Scientist: The target is a DUF961 domain-containing protein from Flavonifractor: MPKIVGVVRTSFTAKDGTQISGRTFFTEEPVKPDQGIGQRTDRFFLSDAKLATLSFKPDLALGFEVQILYNRYGKVENLVLIDQLDSDLEVET

The starting nanobody, numbered sequentially along its chain, is: QVKLEESGGGSVQAGGSLRLSCAASGHISKISLMGWFRQVPGKEREGVARINTGNGYTWYADSVRDRFTISQDNAKNTVYLQMNSLKLEDTAIYYCTLEYVRRLTYNSGGDVWGQGTQVTVSS

Here is the predicted structure of the unmutated complex.
């Protein structure tokens, strides 16, 4: 599962002069041992409108694993945090 | 209800070290962060260090990077802040925090804060 290793406030002016803002996410995932060494990385942008639909606070998501969901055009549509509730580390339940 | 119990604050000479501890009781989700904020009187609270208690991933404010280390003891539900090479500007009230990463939809009371512990660095 990809892990978020960077969340960067990103804004730019579109060709028509519109100000667009959001966050750029950087992820990493171990390269499979039979394919190489190190980390596979990716990056993608989510606009403020898309960020508002996430089930989590993106600015606090550093270090969390996510499932990346793409729309039919190959653009990132959603991020889903991997839930680890009920692990042995939560023994005070 | 999660409760946070802080310890380890006090006074130290510049260049010295202190270790803060924060013990959490109650149910702690791995989808949360523990860490510290600090506040100098008359200024806004600022984040100091955070740890993802599930996988150990850490974050530090630039002003404390390479001087402070956050760590955890999984068996005790406790996080530690080792503060080395302390400077006068590190003088503040330090609050242990638990921050929820998921957007809360029903019975959450919000983020959890300790009572604060004074850290004073003198020359």
């Amino acid at each position: 599962m990809p892990k978020i290793v960077g969340v960067v406030r990103t804004s730019f002016t579109a060709k028509d002069g519109t100000q667009i803002s959001g966050r750029t996410f950087f992820t990493e995932e171990p390269v499979k041992p039979d394919q190489g060494i190190g980390q596979r990385t990716d990056r993608f942008f989510l606009s403020d409108a898309k960020l508002a639909t996430l089930s989590f606070k993106p600015d606090l998501a550093l270090g969390f694993e996510v499932q990346i969901l793409y729309n039919r055009y190959g653009k990132v549509e959603n991020l889903v945090l991997i839930d680890q509730l009920d692990s042995d580390l939560e023994v005070e339940t | 209800q999660v409760k946070l119990e802080e310890s380890g604050g006090g006074s130290v000479q510049a260049g010295g070290s202190l270790r803060l501890s924060c013990a959490a009781s109650g149910h702690i989700s791995k989808i949360s962060l523990m860490g510290w904020f600090r506040q100098v009187p008359g200024k806004e609270r600022e984040g100091v260090a955070r740890i993802n208690t599930g996988n150990g991933y850490t974050w530090y404010a630039d002003s404390v990077r390479d001087r402070f280390t956050i760590s955890q003891d999984n068996a005790k539900n406790t996080v530690y802040l080792q503060m080395n090479s302390l400077k006068l500007e590190d003088t503040a009230i330090y609050y242990c925090t638990l921050e929820y990463v998921r957007r809360l939809t029903y019975n959450s009371g919000g983020d959890v804060w300790g009572q604060g512990t004074q850290v004073t660095v003198s020359s």

Colleague: All structures and binding outcomes here are computed, not measured.

Scientist: What does Ile28Lys + Arg50Ile do to the nanobody?

Colleague: It ranks far lower than the start, with no reliable placement on the target. Binder Ile28 in CDR1 has no steady contact, and Arg50 in CDR2 only grazes target Leu60, so the contacts don't explain the drop.

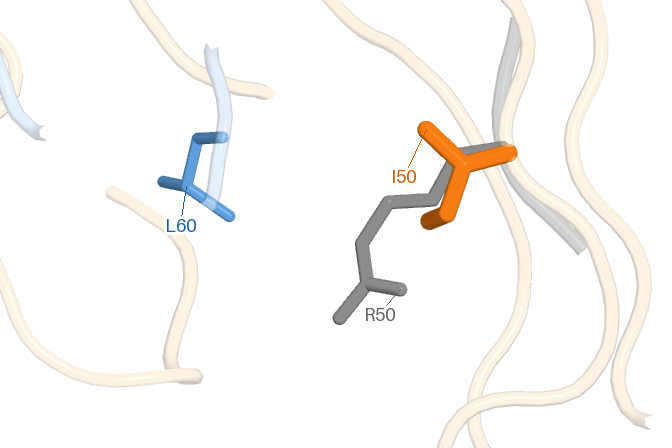
Arg50Ile near target Leu60, laid onto the earlier pose, with the old side chain gray, the new one orange and target residues blue. Dashes in these pictures mark polar contacts in a single prediction; some don't hold up in repeat predictions, and the text doesn't count them.

Scientist: And Gly26Lys + Arg102Asn?

Colleague: That comes out far behind in the prediction, and its pose is uncertain. Binder Gly26 has no steady partner, but Arg102 in CDR3 lies against target Leu81 and hydrogen-bonds to its backbone. Asparagine may be too short to do either.

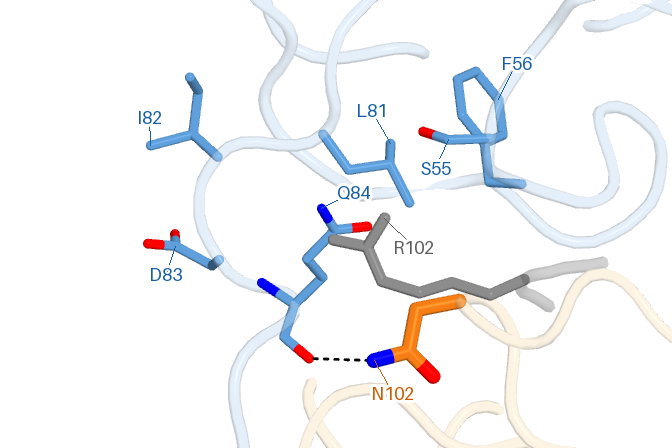
Arg102Asn with target Phe56, Leu81 and Gln84.

Scientist: What about Ile28Val + Tyr100Val?

Colleague: It ranks worse, without a dependable pose, so the start remains the running best. Binder Tyr100 bonds to target Lys57 through its own backbone, which valine also has, leaving the cause unclear.

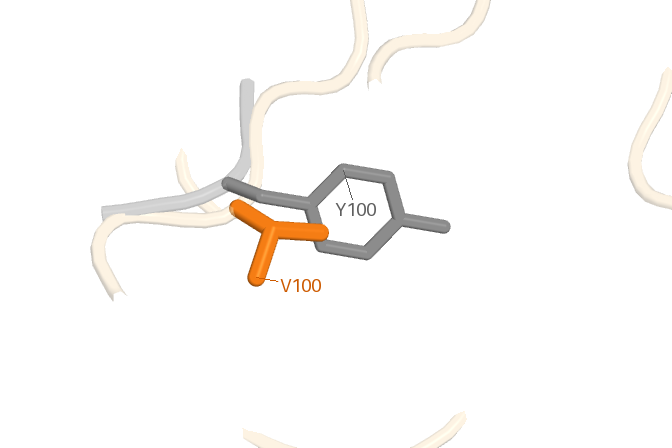
Tyr100Val, with no target residue close enough to draw.

Scientist: How does Arg102Leu + Arg103Lys fare?

Colleague: It ranks higher and becomes the running best. Binder position 102 trades target Leu81 for Phe56, Gln84 and Leu89, a largely nonpolar patch suited to leucine. Binder Lys103 keeps arginine's hydrogen bonds to the target backbone at Leu51, Leu54 and Ser55, and exchanges the one at Phe56 for Ala52. Its positive charge probably suits the carbonyls at that helix end. Either substitution could supply the gain.

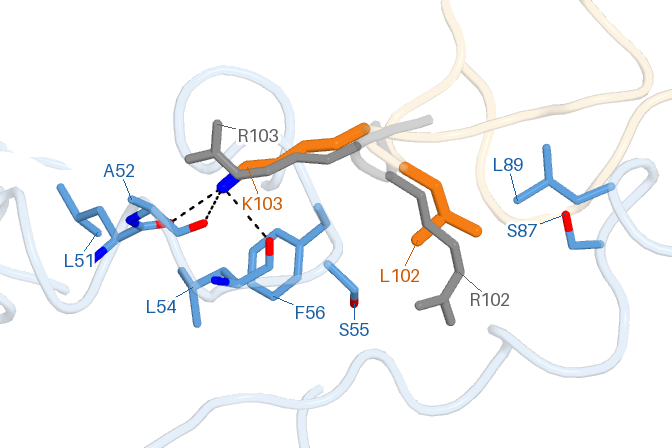
Arg102Leu + Arg103Lys with target Leu51, Ala52, Leu54, Phe56 and Leu89.

Scientist: Building on that, His27Tyr + Asn107Gly?

Colleague: Predicted affinity is about the same, and neither is kept. Binder Tyr27 rests against target Leu89, where histidine only brushes Asp86 and Asp88, but binder Lys30 loses its packing with target Asp83. Binder position 107 has no steady contact either way.

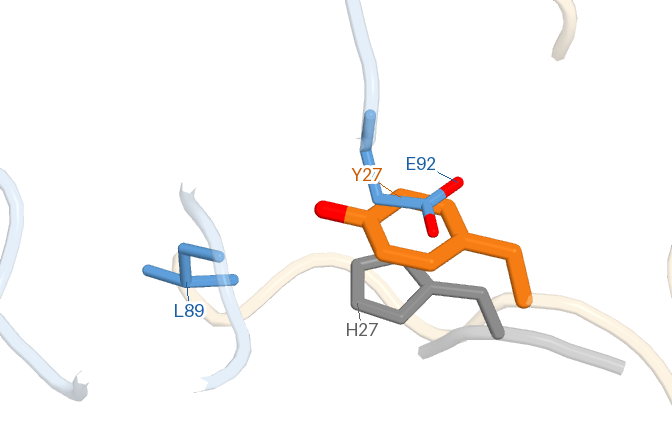
His27Tyr with target Leu89 and Glu92, the old binder laid onto the new pose.

Scientist: What happens with Leu102Gly + Asn107Ser?

Colleague: The mutant ranks far worse and cannot be placed reliably. Glycine has no side chain to cover target Phe56, Gln84 and Leu89, and may also loosen CDR3, though its effect isn't isolated.

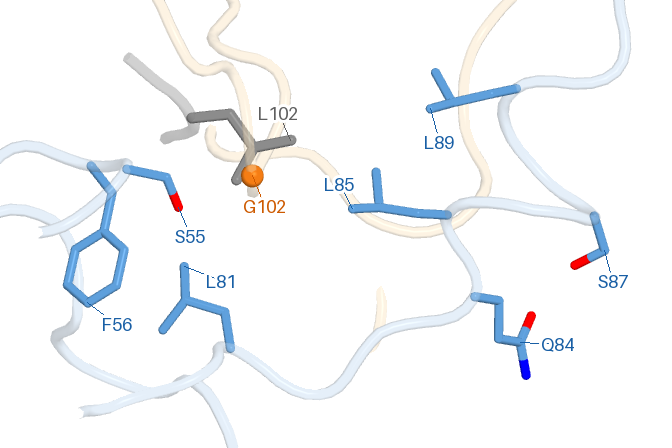
Leu102Gly with target Phe56, Gln84 and Leu89.

Scientist: And Leu102Met + Leu104Phe?

Colleague: They rank about level with the running best, which stays. Binder Met102 lies against target Ser55 instead of leucine's patch, and Phe104 loses a faint contact with target Leu89. Another sizeable nonpolar residue seems acceptable at 102.

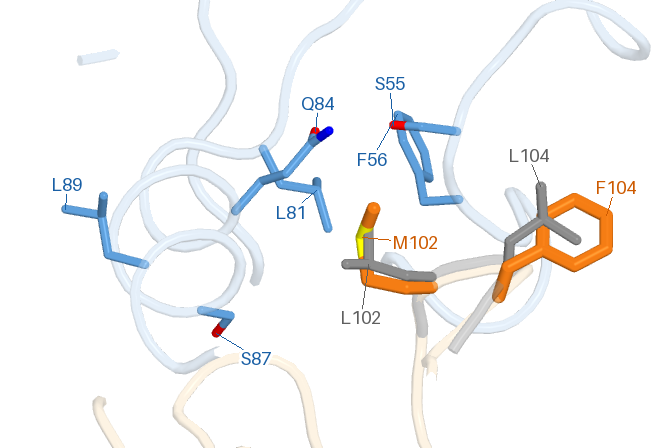
Leu102Met + Leu104Phe with target Ser55, Phe56, Gln84 and Leu89.

Scientist: What of Leu102Asp + Tyr106Trp?

Colleague: This pair is predicted to destabilize the complex greatly, leaving no trustworthy pose. Aspartate plausibly fits poorly on a nonpolar patch near the target's acidic tail. Binder Tyr106 only skims target Leu89 and Glu92, but tryptophan's bulk could matter too.

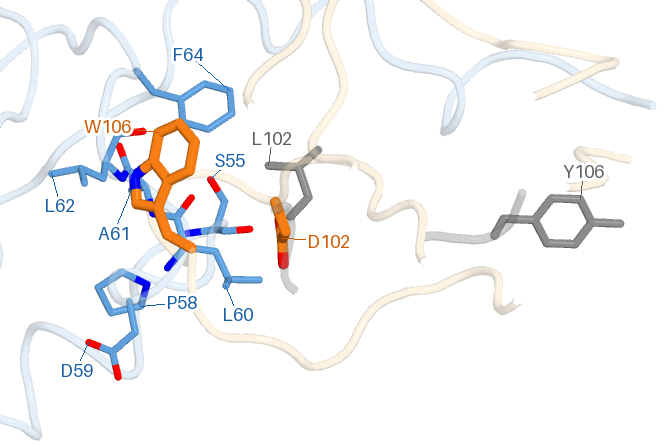
Leu102Asp + Tyr106Trp laid onto the earlier pose, with target Ser55, Asp59, Leu60 and Phe64.

Scientist: How about Tyr100Leu + Asn107His?

Colleague: The ranking hardly moves, so neither carries forward. Binder Leu100 keeps the backbone hydrogen bond to target Lys57, and His107 finds no steady partner. The aromatic ring at 100 looks dispensable.

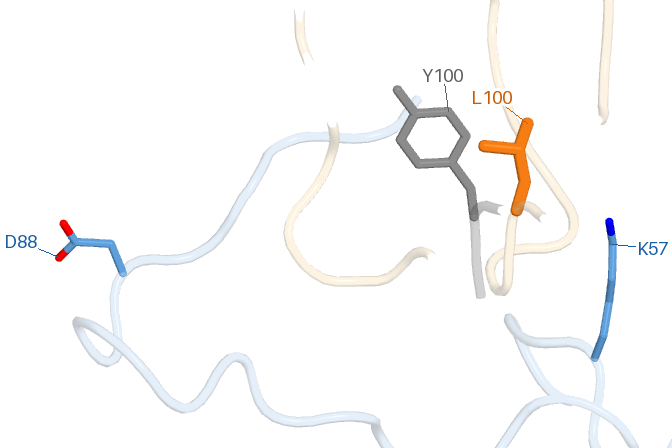
Tyr100Leu with target Lys57 and Asp88.

Scientist: And Arg50Leu + Tyr106Ala?

Colleague: Predicted affinity is lower. Both positions lose light contacts, 50 with target Leu60 and 106 with target Leu89 and Glu92. The pose shifts, and binder Leu102 leaves target Phe56 and Gln84, suggesting that one or both original residues support the interface indirectly.

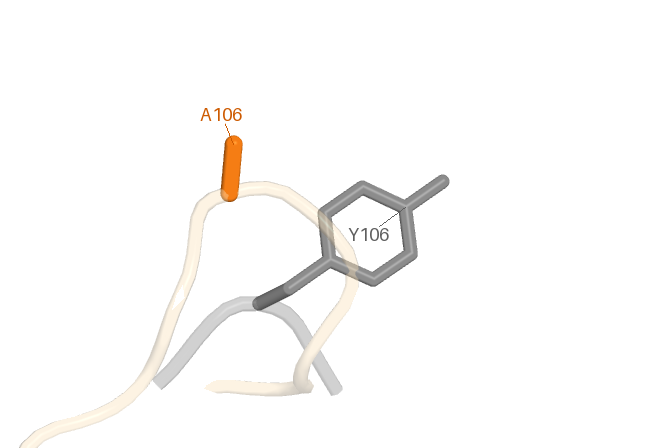
Tyr106Ala, the old binder laid onto the new pose, with no target residue close enough to draw.

Scientist: What does Ile31Leu + Tyr100Asn give?

Colleague: It comes out ahead in the prediction and is the new running best. In CDR1, Leu31 keeps the packing against target Asp83 and adds Gln84. Binder Asn100 preserves the backbone bond to target Lys57, while neighbouring Val101 gains target Ala61 and Leu81. The loops may fit more snugly, though neither substitution can be credited alone.

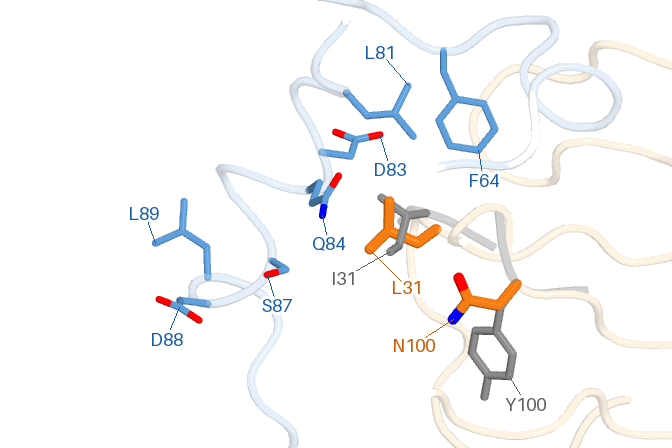
Ile31Leu + Tyr100Asn with target Phe64, Leu81, Asp83 and Gln84.

Scientist: From there, Leu31Tyr + Asn52Phe?

Colleague: That ranks lower. Binder Tyr31 moves from target Asp83 and Gln84 to Phe64 and Leu81, while binder Phe52 moves from target Phe64 to Leu60 and Leu62. Binder Lys30 gains a salt bridge to target Asp83, and Asn55 a bond to target Leu62's backbone. However, binder Leu33 and Leu102 lose target Phe64 and Gln84, respectively. The rings may crowd out useful packing.

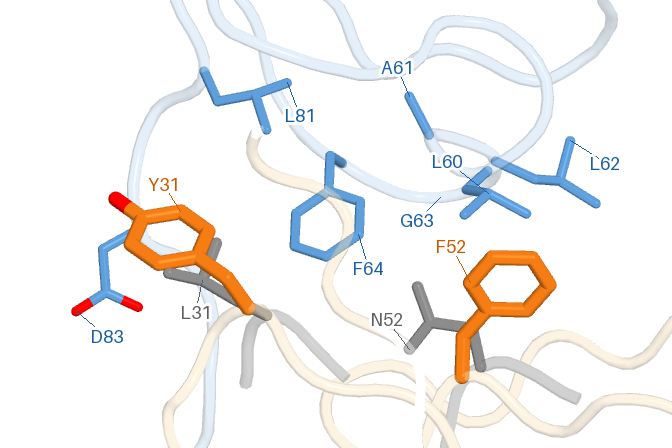
Leu31Tyr + Asn52Phe with target Leu60, Leu62, Phe64 and Leu81.

Scientist: What about Leu102Arg + Lys103Leu?

Colleague: It is predicted to destabilize the complex. Binder Arg102 trades packing on target Gln84 for a salt bridge with Asp83, while CDR1 contacts rearrange. Binder Leu103 keeps the backbone pairing with target Ser55 but cannot donate lysine's hydrogen bonds to Leu51, Ala52 and Leu54, a likely cost.

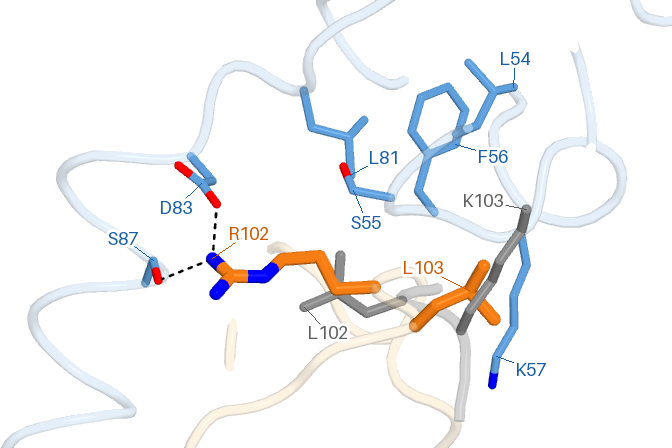
Leu102Arg + Lys103Leu with target Leu54, Ser55, Phe56 and Asp83.

Scientist: And Glu99Asp + Lys103Ser?

Colleague: The mutant ranks far lower, with no credible pose. Both side chains shorten, so binder Asp99 may miss target Leu60, which glutamate touches, and Ser103 probably cannot reach the target's helix end.

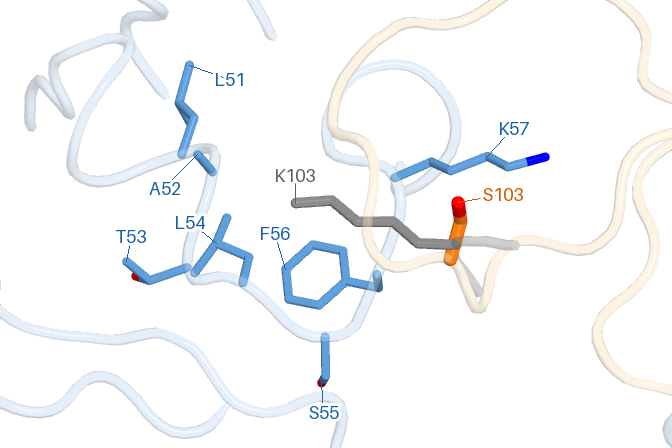
Lys103Ser with target Leu51, Ala52, Leu54 and Ser55.

Scientist: How does Lys30Arg + Asn55Ser do?

Colleague: Predicted affinity is higher, and both are kept. Binder position 30 still lies against target Asp83, but its salt bridge moves there from target Glu90. Arginine's flat, charged group pairs well with a carboxylate. Binder Ser55 retains asparagine's packing and hydrogen bond at target Gly63, while binder Val101 loses target Ala61. The new bridge may explain the gain, but it isn't tested alone.

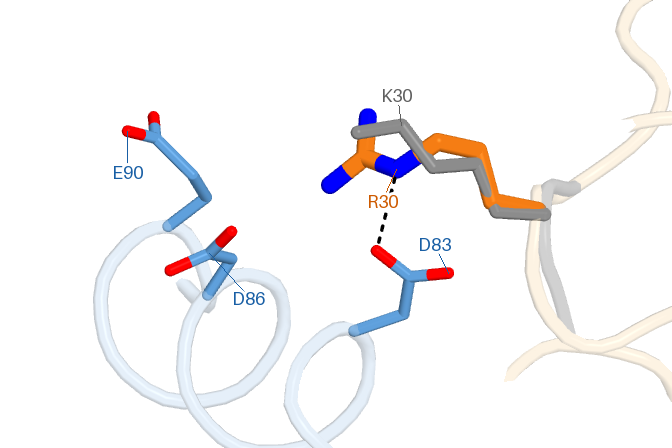
Lys30Arg with target Asp83, Asp86 and Glu90.

Scientist: What follows from Leu33Phe + Tyr57Lys?

Colleague: It comes out far behind the running best in the prediction. Binder Phe33 keeps target Phe64 and adds Leu60. But where binder Tyr57 covers target Lys3, Val5, Leu62 and Gly63, lysine scarcely reaches Gly63. Binder Asn52 and Ser55 also lose their bonds to the target backbone, and Leu31 loses target Gln84. The tyrosine ring probably anchors CDR2.

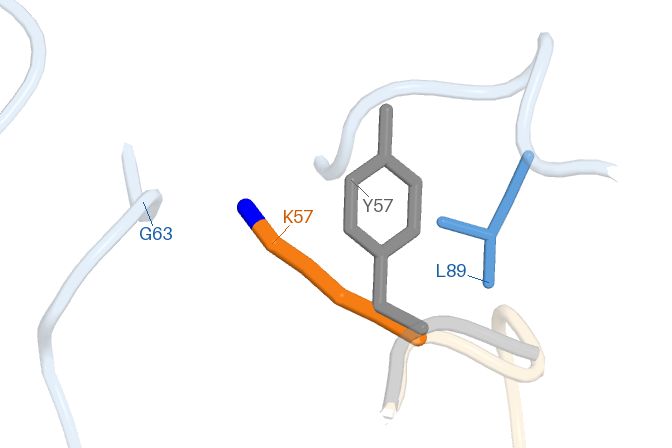
Tyr57Lys with target Gly63 and Leu89, the old binder laid onto the new pose.

Scientist: And Ser55His + Lys103Ile?

Colleague: That ranks far worse. Binder His55 swaps the hydrogen bond to target Gly63 for one to Asp83 and adds packing on Phe64. Binder Ile103 still pairs with target Ser55 but, like leucine, loses the bonds to Leu51, Ala52 and Leu54. That recurring loss is a likely contributor.

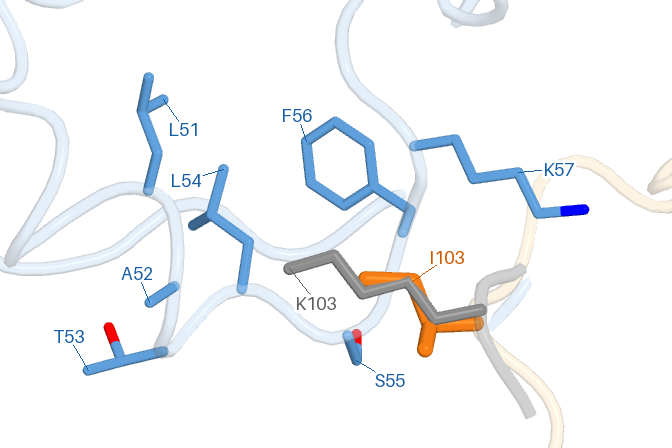
Lys103Ile with target Leu51, Ala52, Leu54 and Ser55.

Scientist: Which design is best overall?

Colleague: The one carrying Lys30Arg + Ile31Leu + Asn55Ser + Tyr100Asn + Arg102Leu + Arg103Lys. It ranks far higher than the start, with a confidently predicted interface: QVKLEESGGGSVQAGGSLRLSCAASGHISRLSLMGWFRQVPGKEREGVARINTGSGYTWYADSVRDRFTISQDNAKNTVYLQMNSLKLEDTAIYYCTLENVLKLTYNSGGDVWGQGTQVTVSS

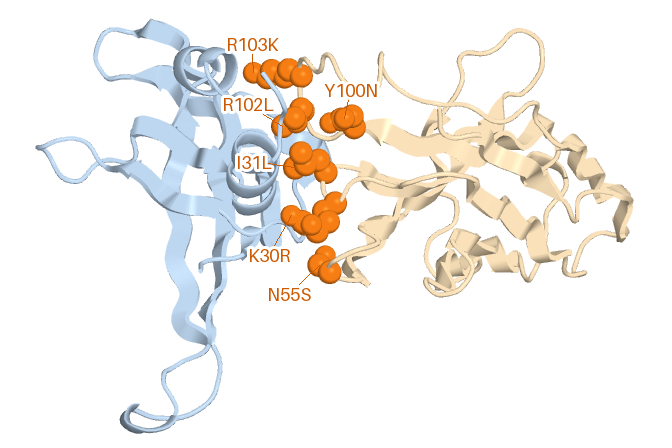
The final complex, target pale blue and binder pale orange, with side chains that differ from the start as orange spheres.

Scientist: So what does this target want from a binder?

Colleague: In CDR3, the predictions favor a long, positive hydrogen-bond donor at 103, facing the target backbone around Leu51 to Leu54, and a sizeable nonpolar residue at 102. Binder Val101 covers target Leu60, Phe64 and Leu81, while binder 100 and 101 hold target Lys57 through their backbones.

In CDR1, they favor arginine at 30 and leucine at 31 beside target Asp83, with Leu33 on target Phe64. In CDR2, they favor small polar residues at 52 and 55, bonding to the target backbone at Leu62 and Gly63, and tyrosine at 57.

Substitutions come in pairs, so individual blame is uncertain. Still, the predictions argue against glycine or short polar residues at binder 102, nonpolar or short ones at 103, lysine at 57, aromatic rings at both 31 and 52, and nonpolar replacements for Arg50.